# Mutating a nanobody against a Hakubella nucleoid-associated protein

The starting design was a 119-residue nanobody, modelled against the nucleoid-associated protein HKBW3S06_00857 from Candidatus Hakubella thermalkaliphila.

Target sequence: MNGNVIKMMGQLKKMQKEVARIQEELSRESFVATSGGGTVRVSVNGNQEVVEVTIDPAALNPEDAEILQDMLVVAINEAMDQSRQAYARKMGDLTASLGLPPGIL

Starting nanobody: QVQLQESGGGLVQAGGSLRLSCAASGITDPIYIMAWYRQTPGKQRERIAIIFRSGNTVYVDSVKGRFTISRDDAKNTMYLQMNSLIPEDTAVYYCNLYVSKRGSVLAFWGRGTQVTVSS

The predicted pose of the binder on its target:
Amino acid sequence: MNGNVIKMMGQLKKMQKEVARIQEELSRESFVATSGGGTVRVSVNGNQEVVEVTIDPAALNPEDAEILQDMLVVAINEAMDQSRQAYARKMGDLTASLGLPPGIL
Amino acid sequence: QVQLQESGGGLVQAGGSLRLSCAASGITDPIYIMAWYRQTPGKQRERIAIIFRSGNTVYVDSVKGRFTISRDDAKNTMYLQMNSLIPEDTAVYYCNLYVSKRGSVLAFWGRGTQVTVSS
Repeated sequence: MNGNVIKMMGQLKKMQKEVARIQEELSRESFVATSGGGTVRVSVNGNQEVVEVTIDPAALNPEDAEILQDMLVVAINEAMDQSRQAYARKMGDLTASLGLPPGIL
Repeated sequence: QVQLQESGGGLVQAGGSLRLSCAASGITDPIYIMAWYRQTPGKQRERIAIIFRSGNTVYVDSVKGRFTISRDDAKNTMYLQMNSLIPEDTAVYYCNLYVSKRGSVLAFWGRGTQVTVSS
């Protein structure tokens, strides 16, 4: 086995551990968005999973269904965007600390 | 272009009443949510009353029983009846409404109207 290949495998293993650590940290972070002046609230973690949805009970009527659906779409997408940005920042910090080009991860 | 115009603000003595109006123009979509907010200097804008298209209403505790929100959908107008006013009600009052367009929620705001309650 070539000595350069063994060194590269060791560096890949170290990077995999750091990525797993960052993903564990991200699973405990919360990103919140609201829509309709707080009528809908959505919480997403750093691994892009919806954790909680809160809806004002006064909005739970057939006549308000269309805006409720659109408020959910807006709040979910906004919270997901925050989650993606947090992921990109953490991975960008890792690539910089390892001397790697931006965006490789 | 959508425009919201508040009216009915002004100076009133404590214990008095005011009726605020908010007329919306340039709206072609149904208005689902209408709300009143107020703001005092140095504080965040507070939603004090909301009315849904269903007619359901929600009030913050500080105005419950004193303020009544209503809407007239034929005129695209909402109202805030303010009774038993106290100096703590002094603020700029903003009207706010939401319309729905598939996959989006558009919010509109008025310029605000000053309400001053003197002791």

Residues are numbered sequentially along each chain, without an antibody numbering scheme. The nanobody's CDR1 and CDR3 lay against a target helix carrying Glu66, Ile67, Asp70 and Met71. CDR2 covered the target's Thr39, Ala58 and Ala59 and reached Asn61 and Asp64 in the loop before that helix. The binder's Tyr98 and framework Arg47 met the target's glycine loop, around Gly36 and Gly37.

All structures and effects on binding here came from prediction and are at best reasonable guesses, since nothing was measured. Each round mutated the best design so far, called the reference, and was judged against it.

## Round 1: Ser54Thr

Ser54, in CDR2, hydrogen-bonded to the target's Asn61 and Asp64 and lay against Asn61. With threonine there, predicted affinity fell. The new residue still touched Asn61 but made neither hydrogen bond, and CDR1 lost contacts with the target helix. Threonine also has a hydroxyl, so its extra methyl probably spoiled the bonding geometry.

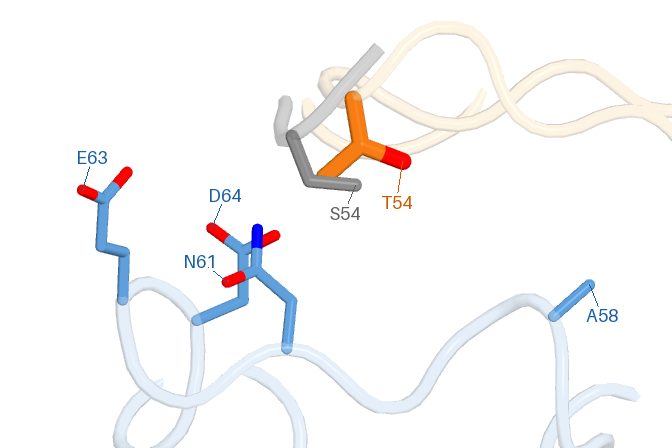
Ser54Thr beside target Asn61 and Asp64, with the old side chain in gray, the new one in orange and target residues in blue. The close-ups each come from a single predicted structure, whose polar contacts are dashed; the discussion ignores those that don't recur across predictions.

## Round 2: Ser100Gly

In CDR3, Ser100 rested on target Ile67 and hydrogen-bonded to Asp70. The glycine mutant underperformed in silico. It only grazed Ile67, the bond to Asp70 was gone, and packing by the binder's Tyr32, Ile33 and Phe52 thinned. The serine hydroxyl may have helped seat the nanobody on the helix.

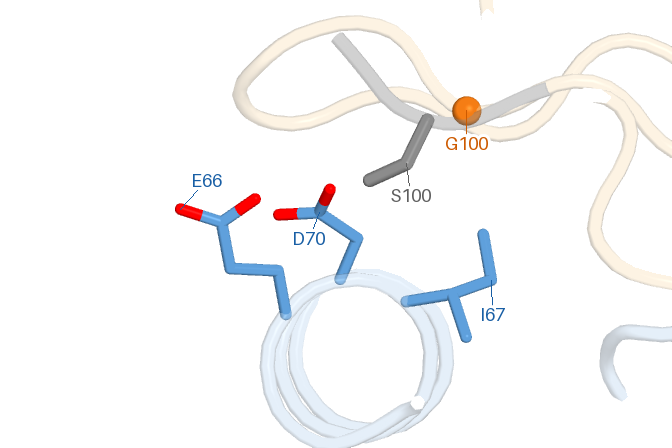
Ser100Gly near target Glu66, Ile67 and Asp70.

## Round 3: Ser100Pro

Proline next replaced the same serine, the partner of target Ile67 and Asp70. Predicted affinity dropped. Pro100 hardly reached Asp70, and the binder lost hydrogen bonds from Gly103, Arg53 and Ser54. Proline has no donor for a carboxylate, and its ring may also have distorted CDR3.

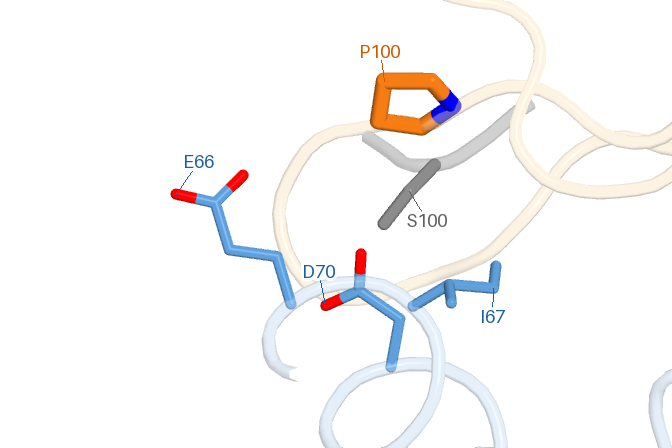
Ser100Pro with target Ile67 and Asp70.

## Round 4: Phe52His

Phe52, in CDR2, packed against the target's Thr39, Ala58, Ala59 and Asp64. Histidine brought a steep fall in predicted affinity. The complex could not be modelled with confidence, leaving no contacts to interpret. A smaller, polar ring was plausibly a poor match for this methyl-rich patch.

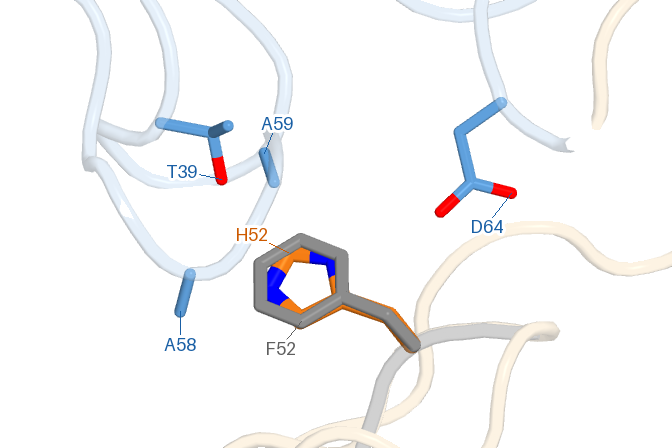
Phe52His and target Thr39, Ala58, Ala59 and Asp64.

## Round 5: Phe52Leu

Here leucine took the place of the ring lying on target Thr39, Ala58, Ala59 and Asp64. This design underperformed badly in silico, again without a reliable binding geometry. Because leucine is also nonpolar, the patch seemed to need the breadth and flatness of phenylalanine as well as its hydrophobicity.

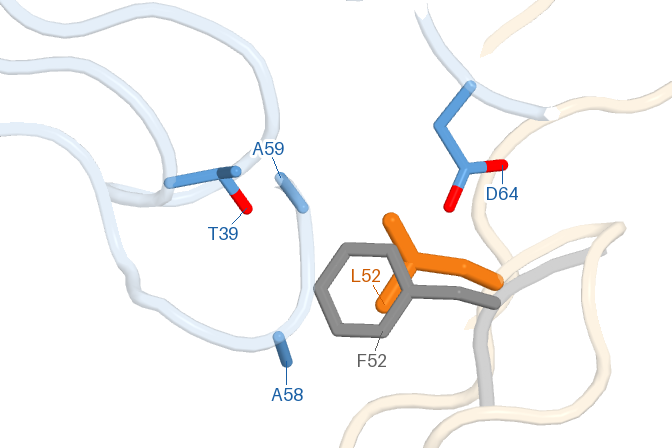
Phe52Leu at target Thr39, Ala58, Ala59 and Asp64.

## Round 6: Tyr98Phe and Ser100Ala

Both mutations removed a CDR3 hydroxyl. Tyr98 had packed on target Gly36 and bonded to the Gly37 backbone, while Ser100 had engaged Ile67 and Asp70. Together they lowered predicted affinity. Phe98 lay against both glycines and the binder's Arg47 gained a salt bridge to target Asp56, but Ala100 only brushed the helix. The earlier serine replacements made the lost Asp70 bond a suspect, although this pair could not settle it.

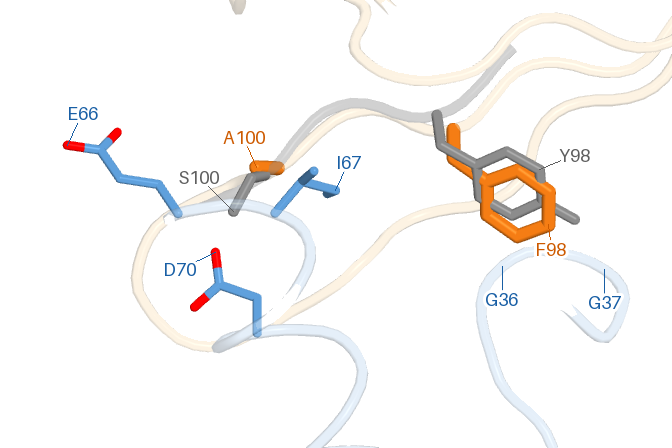
Tyr98Phe and Ser100Ala with target Gly36, Gly37, Ile67 and Asp70.

## Round 7: Ser100Val

Valine put a branched hydrocarbon where the binder's serine had met target Ile67 and Asp70. The mutant underperformed the reference in silico. Val100 packed on both residues and the binder's Arg53 formed a salt bridge to target Asp64, yet CDR1 lost contacts with the helix. Every replacement for Ser100 had lacked its hydroxyl, suggesting that packing could not substitute for the hydrogen bond.

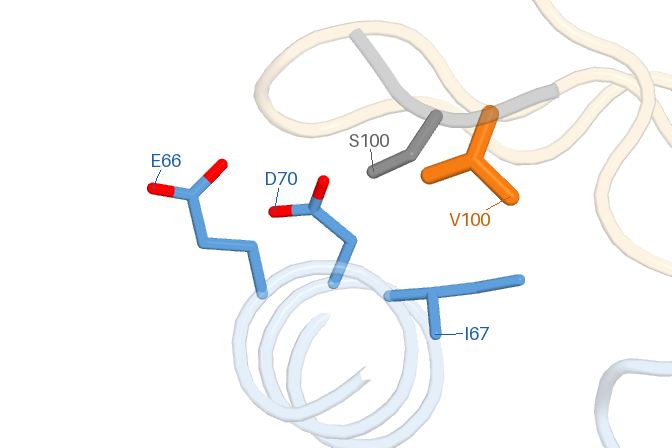
Ser100Val against target Ile67 and Asp70.

## Round 8: Ile33Val and Val99Ile

Ile33, in CDR1, packed on target Ile67 and Met71, whereas Val99 in CDR3 scarcely reached Ile67. Predicted affinity declined with the exchange. Val33 kept only Met71, and Ile99 remained marginal. The binder's Arg47 gained a salt bridge to target Asp56, but Tyr32 let go of target Glu66 and Arg53 lost its backbone bond to target Asp64. The loops may have shifted, though neither mutation could be singled out.

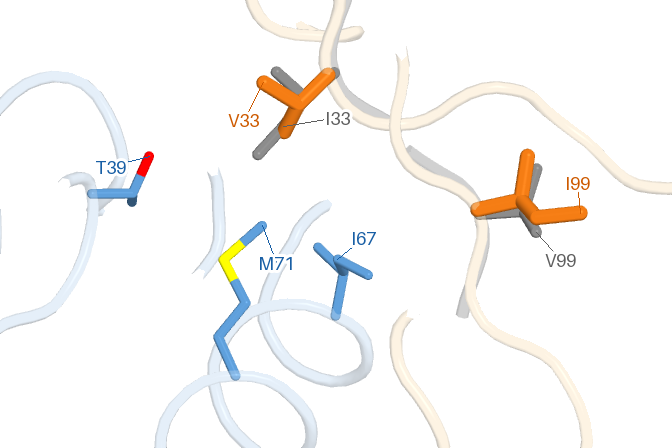
Ile33Val and Val99Ile near target Ile67 and Met71.

## Round 9: Ile50Tyr

Ile50, in CDR2, made only glancing contact with target Thr39. Tyrosine left predicted affinity about level, and the reference was retained. Tyr50 hydrogen-bonded to target Asp56, and the binder's Arg47 and Tyr98 added contacts with the glycine loop. Meanwhile its Tyr32 lost target Glu66 and its Phe52 lost target Asp64, so gains and losses may have cancelled.

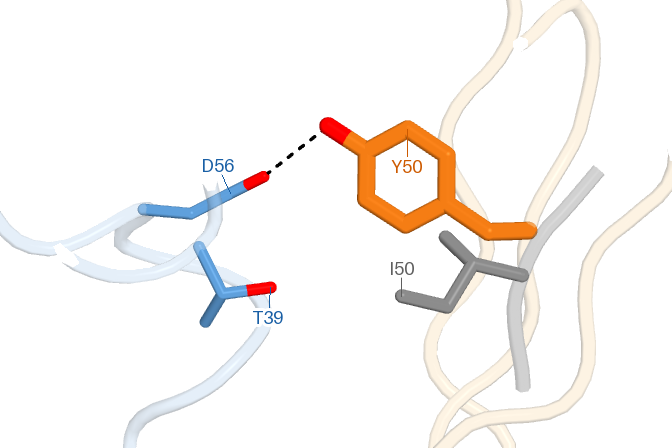
Ile50Tyr with target Thr39 and Asp56.

## Round 10: Tyr32Ser and Arg53Lys

Tyr32, in CDR1, hydrogen-bonded to target Glu66 and packed on Glu66 and Ile67. Arg53, in CDR2, bonded to target Asp64 through its own backbone. Predicted affinity rose, and the double mutant became the reference. Ser32 touched only Ile67, Lys53 preserved the backbone bond, and the binder's Arg47 gained a hydrogen bond to the target's Gly36 backbone. The tyrosine's hold on Glu66 was apparently dispensable, but the contacts did not reveal which mutation helped.

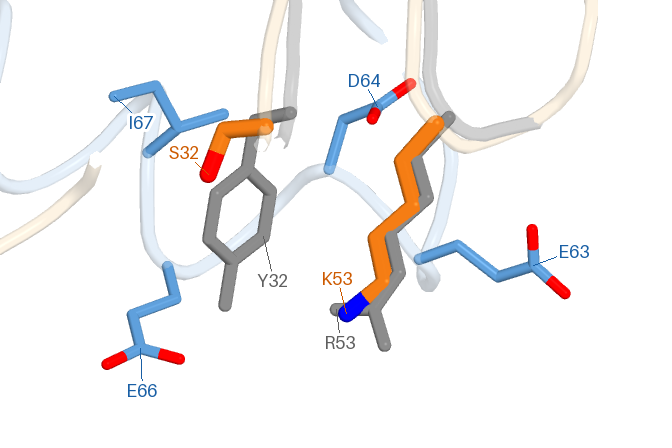
Tyr32Ser and Arg53Lys beside target Asp64, Glu66 and Ile67.

## Round 11: Ser54Phe

Phenylalanine replaced the CDR2 serine that hydrogen-bonded to target Asn61 and Asp64. Predicted affinity fell sharply, and no trustworthy placement of the nanobody emerged. A bulky ring with no hydrogen-bonding group probably could not fit against a polar loop where even threonine had been unfavorable.

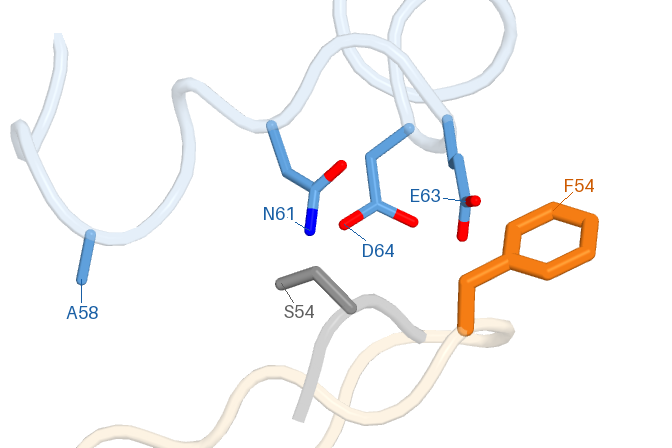
Ser54Phe near target Asn61, Glu63 and Asp64.

## Round 12: Val58Ser

The binder's Val58, in CDR2, sat just within reach of the target's Asp56 and Ala58. The serine mutant outperformed the reference in silico and replaced it. Ser58 hydrogen-bonded to target Asp56, so the likely benefit was a polar partner for a carboxylate that had faced hydrocarbon. Nearby, the binder's Ser54 and Asn56 gave up bonds to target Asn61, while Ser54 gained packing on Glu63 and a backbone bond to Asp64.

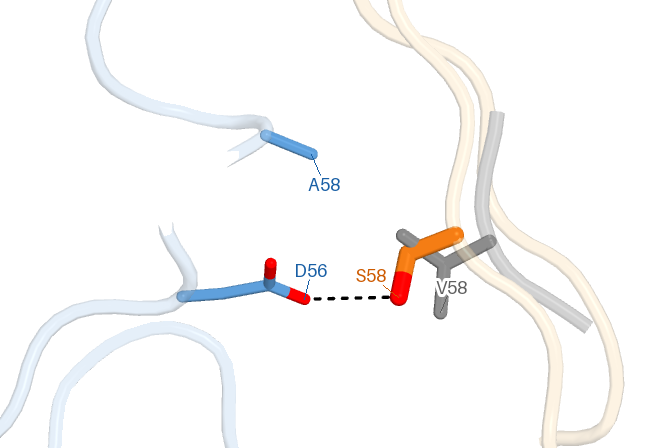
Val58Ser facing target Asp56 and Ala58.

## Round 13: Tyr98Phe

This time the hydroxyl alone was removed from the binder's Tyr98, which packed on target Gly36 and bonded to the Gly37 backbone. Predicted affinity held roughly steady, and tyrosine stayed. Phe98 packed on both glycines, suggesting that the hydroxyl added little. That pointed toward Ser100Ala as the cost in round 6, although the reference had since changed.

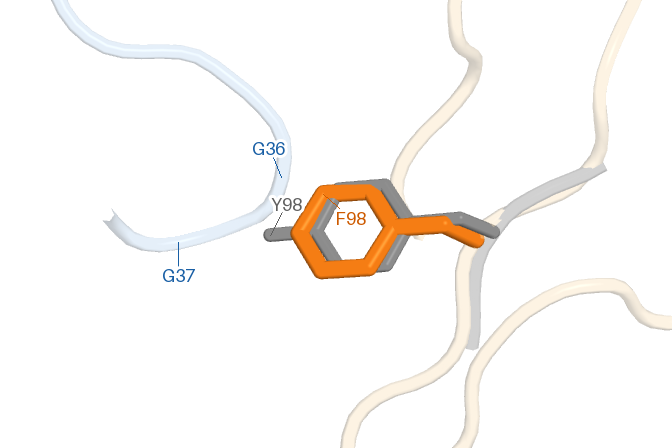
Tyr98Phe over target Gly36 and Gly37.

## Round 14: Ile33Ala

Alanine trimmed the CDR1 side chain that packed on target Ile67 and Met71. Predicted affinity increased, making this the new reference. Ala33 had no persistent target contact, but the binder's Tyr98 now packed on Met71 and its Ser100 bonded to the target's Glu66 backbone. Arg47 of the nanobody lost its bond to target Gly37. Removing the branched side chain may have let CDR3 settle onto the helix, which valine, still branched and paired with another mutation, had not achieved.

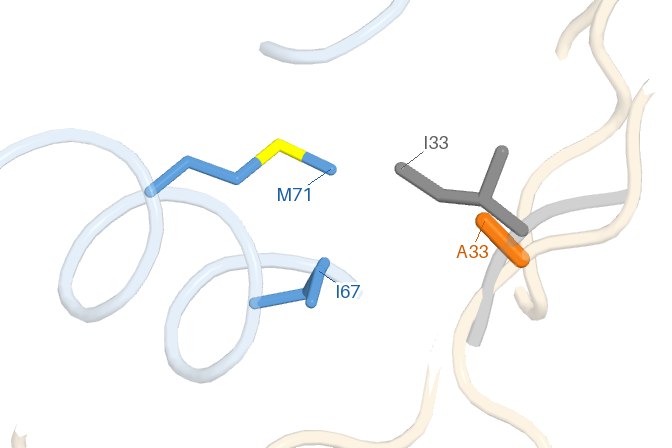
Ile33Ala beside target Ile67 and Met71.

## Round 15: Phe52Gln

The binder's Phe52 still covered target Thr39, Ala58, Ala59 and Asp64. With glutamine, the design underperformed in silico. Gln52 kept only the Asp64 contact, leaving the threonine and alanines without their partner. As with histidine and leucine, the missing broad, nonpolar ring was the likely cause.

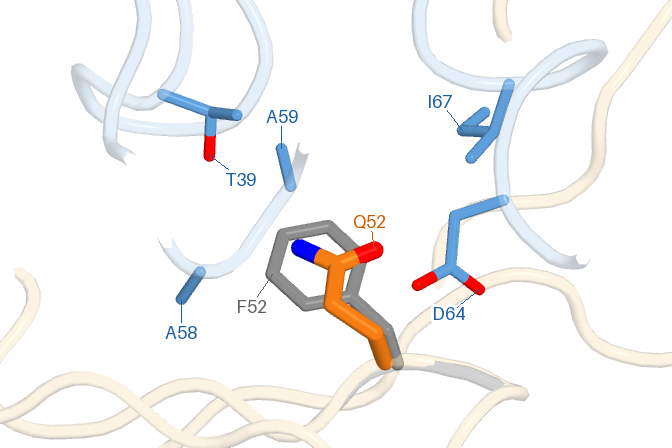
Phe52Gln among target Thr39, Ala58, Ala59 and Asp64.

## Round 16: Lys53His

Lys53, in CDR2, engaged target Asp64 through a backbone hydrogen bond. Histidine made little difference to predicted affinity and was not adopted. His53 formed the same bond, which probably explained the tolerance: a main-chain contact need not depend on the side chain or its charge.

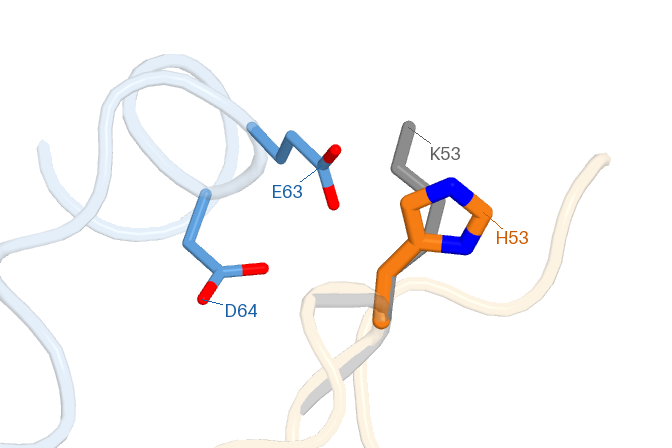
Lys53His near target Glu63 and Asp64.

## Round 17: Ser54Lys and Arg102Trp

Ser54 packed on target Asn61 and Glu63 and bonded to Asp64 through both hydroxyl and backbone. Arg102, in CDR3, only skimmed target Asp70. The pair reduced predicted affinity. Lys54 retained just the Glu63 contact, and Trp102 stayed peripheral. The binder's Lys53 also lost its bond to target Asp64, and its Phe52 left target Thr39. The losses clustered in CDR2, implicating the lysine despite its complementary charge, though the tryptophan could not be excluded.

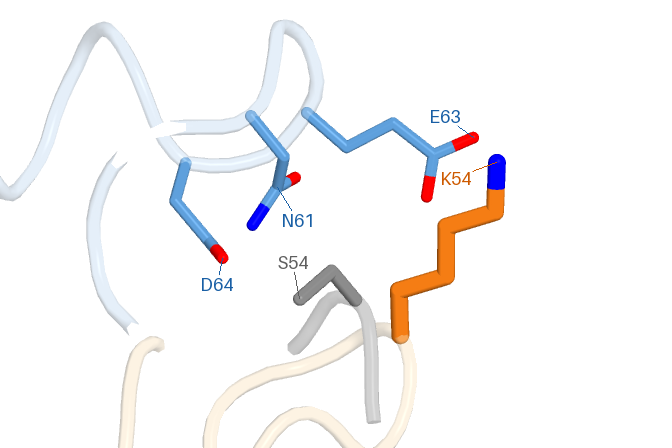
Ser54Lys with target Asn61, Glu63 and Asp64.

## Round 18: Ser32Asp and Tyr98Leu

The binder's Ser32 rested on target Ile67, and its Tyr98 on target Gly36 and Met71. Predicted affinity was essentially unchanged, so the reference stood. Asp32 kept the Ile67 contact but brought a negative charge close to target Glu66, while Leu98 only lightly touched Gly36, Ile67 and Met71. Both looked unfavorable, and the contacts did not explain why the pair was tolerated.

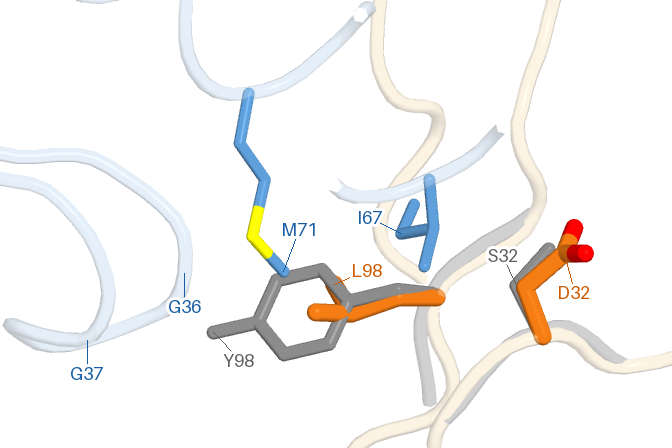
Ser32Asp and Tyr98Leu with target Gly36, Ile67 and Met71.

## The final design

The best design was the reference from round 14, carrying Tyr32Ser, Ile33Ala, Arg53Lys and Val58Ser. It far outperformed the start in silico, and its interface was modelled with confidence.

Final nanobody: QVQLQESGGGLVQAGGSLRLSCAASGITDPISAMAWYRQTPGKQRERIAIIFKSGNTSYVDSVKGRFTISRDDAKNTMYLQMNSLIPEDTAVYYCNLYVSKRGSVLAFWGRGTQVTVSS

Its framework also contributed. The binder's Tyr37 bonded to the target's Gly37 backbone, while Arg47 packed on Gly37, hydrogen-bonded to Thr39 and the Gly36 backbone, and formed a salt bridge with target Asp56.

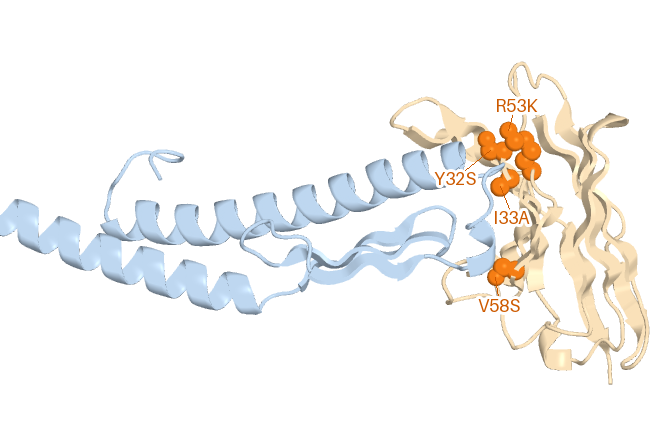
The final complex, with the target in pale blue, the nanobody in pale orange and side chains that differ from the start as orange spheres.

## What this target wants from a binder

The predictions favored a broad, nonpolar ring over the target's Thr39, Ala58 and Ala59, supplied by the binder's Phe52. Around it they favored small hydroxyl side chains facing the target's aspartates: Ser54 for Asp64, Ser100 for Asp70 and Ser58 for Asp56. The binder's Asn56 bond to the target's Ala58 backbone, its Gly103 backbone bond to target Asp70 and its Val105 packing on the helix were present at both start and finish, but were never tested by mutation.

In CDR1, the models preferred alanine at position 33 and accepted a small residue at 32, even at the price of direct contacts. Binder positions 50, 53 and 98 tolerated the substitutions tried, apart from the unresolved pairing in round 6, without a clear predicted gain from any single one.

The changes to avoid, by these predictions, were polar or aliphatic replacements for Phe52, added bulk at binder position 54 and loss of the hydroxyl at 100. New salt bridges and extra packing did not rescue designs that had given up that hydroxyl. Overall, the models favored small, well-placed hydrogen-bond donors around an aromatic anchor.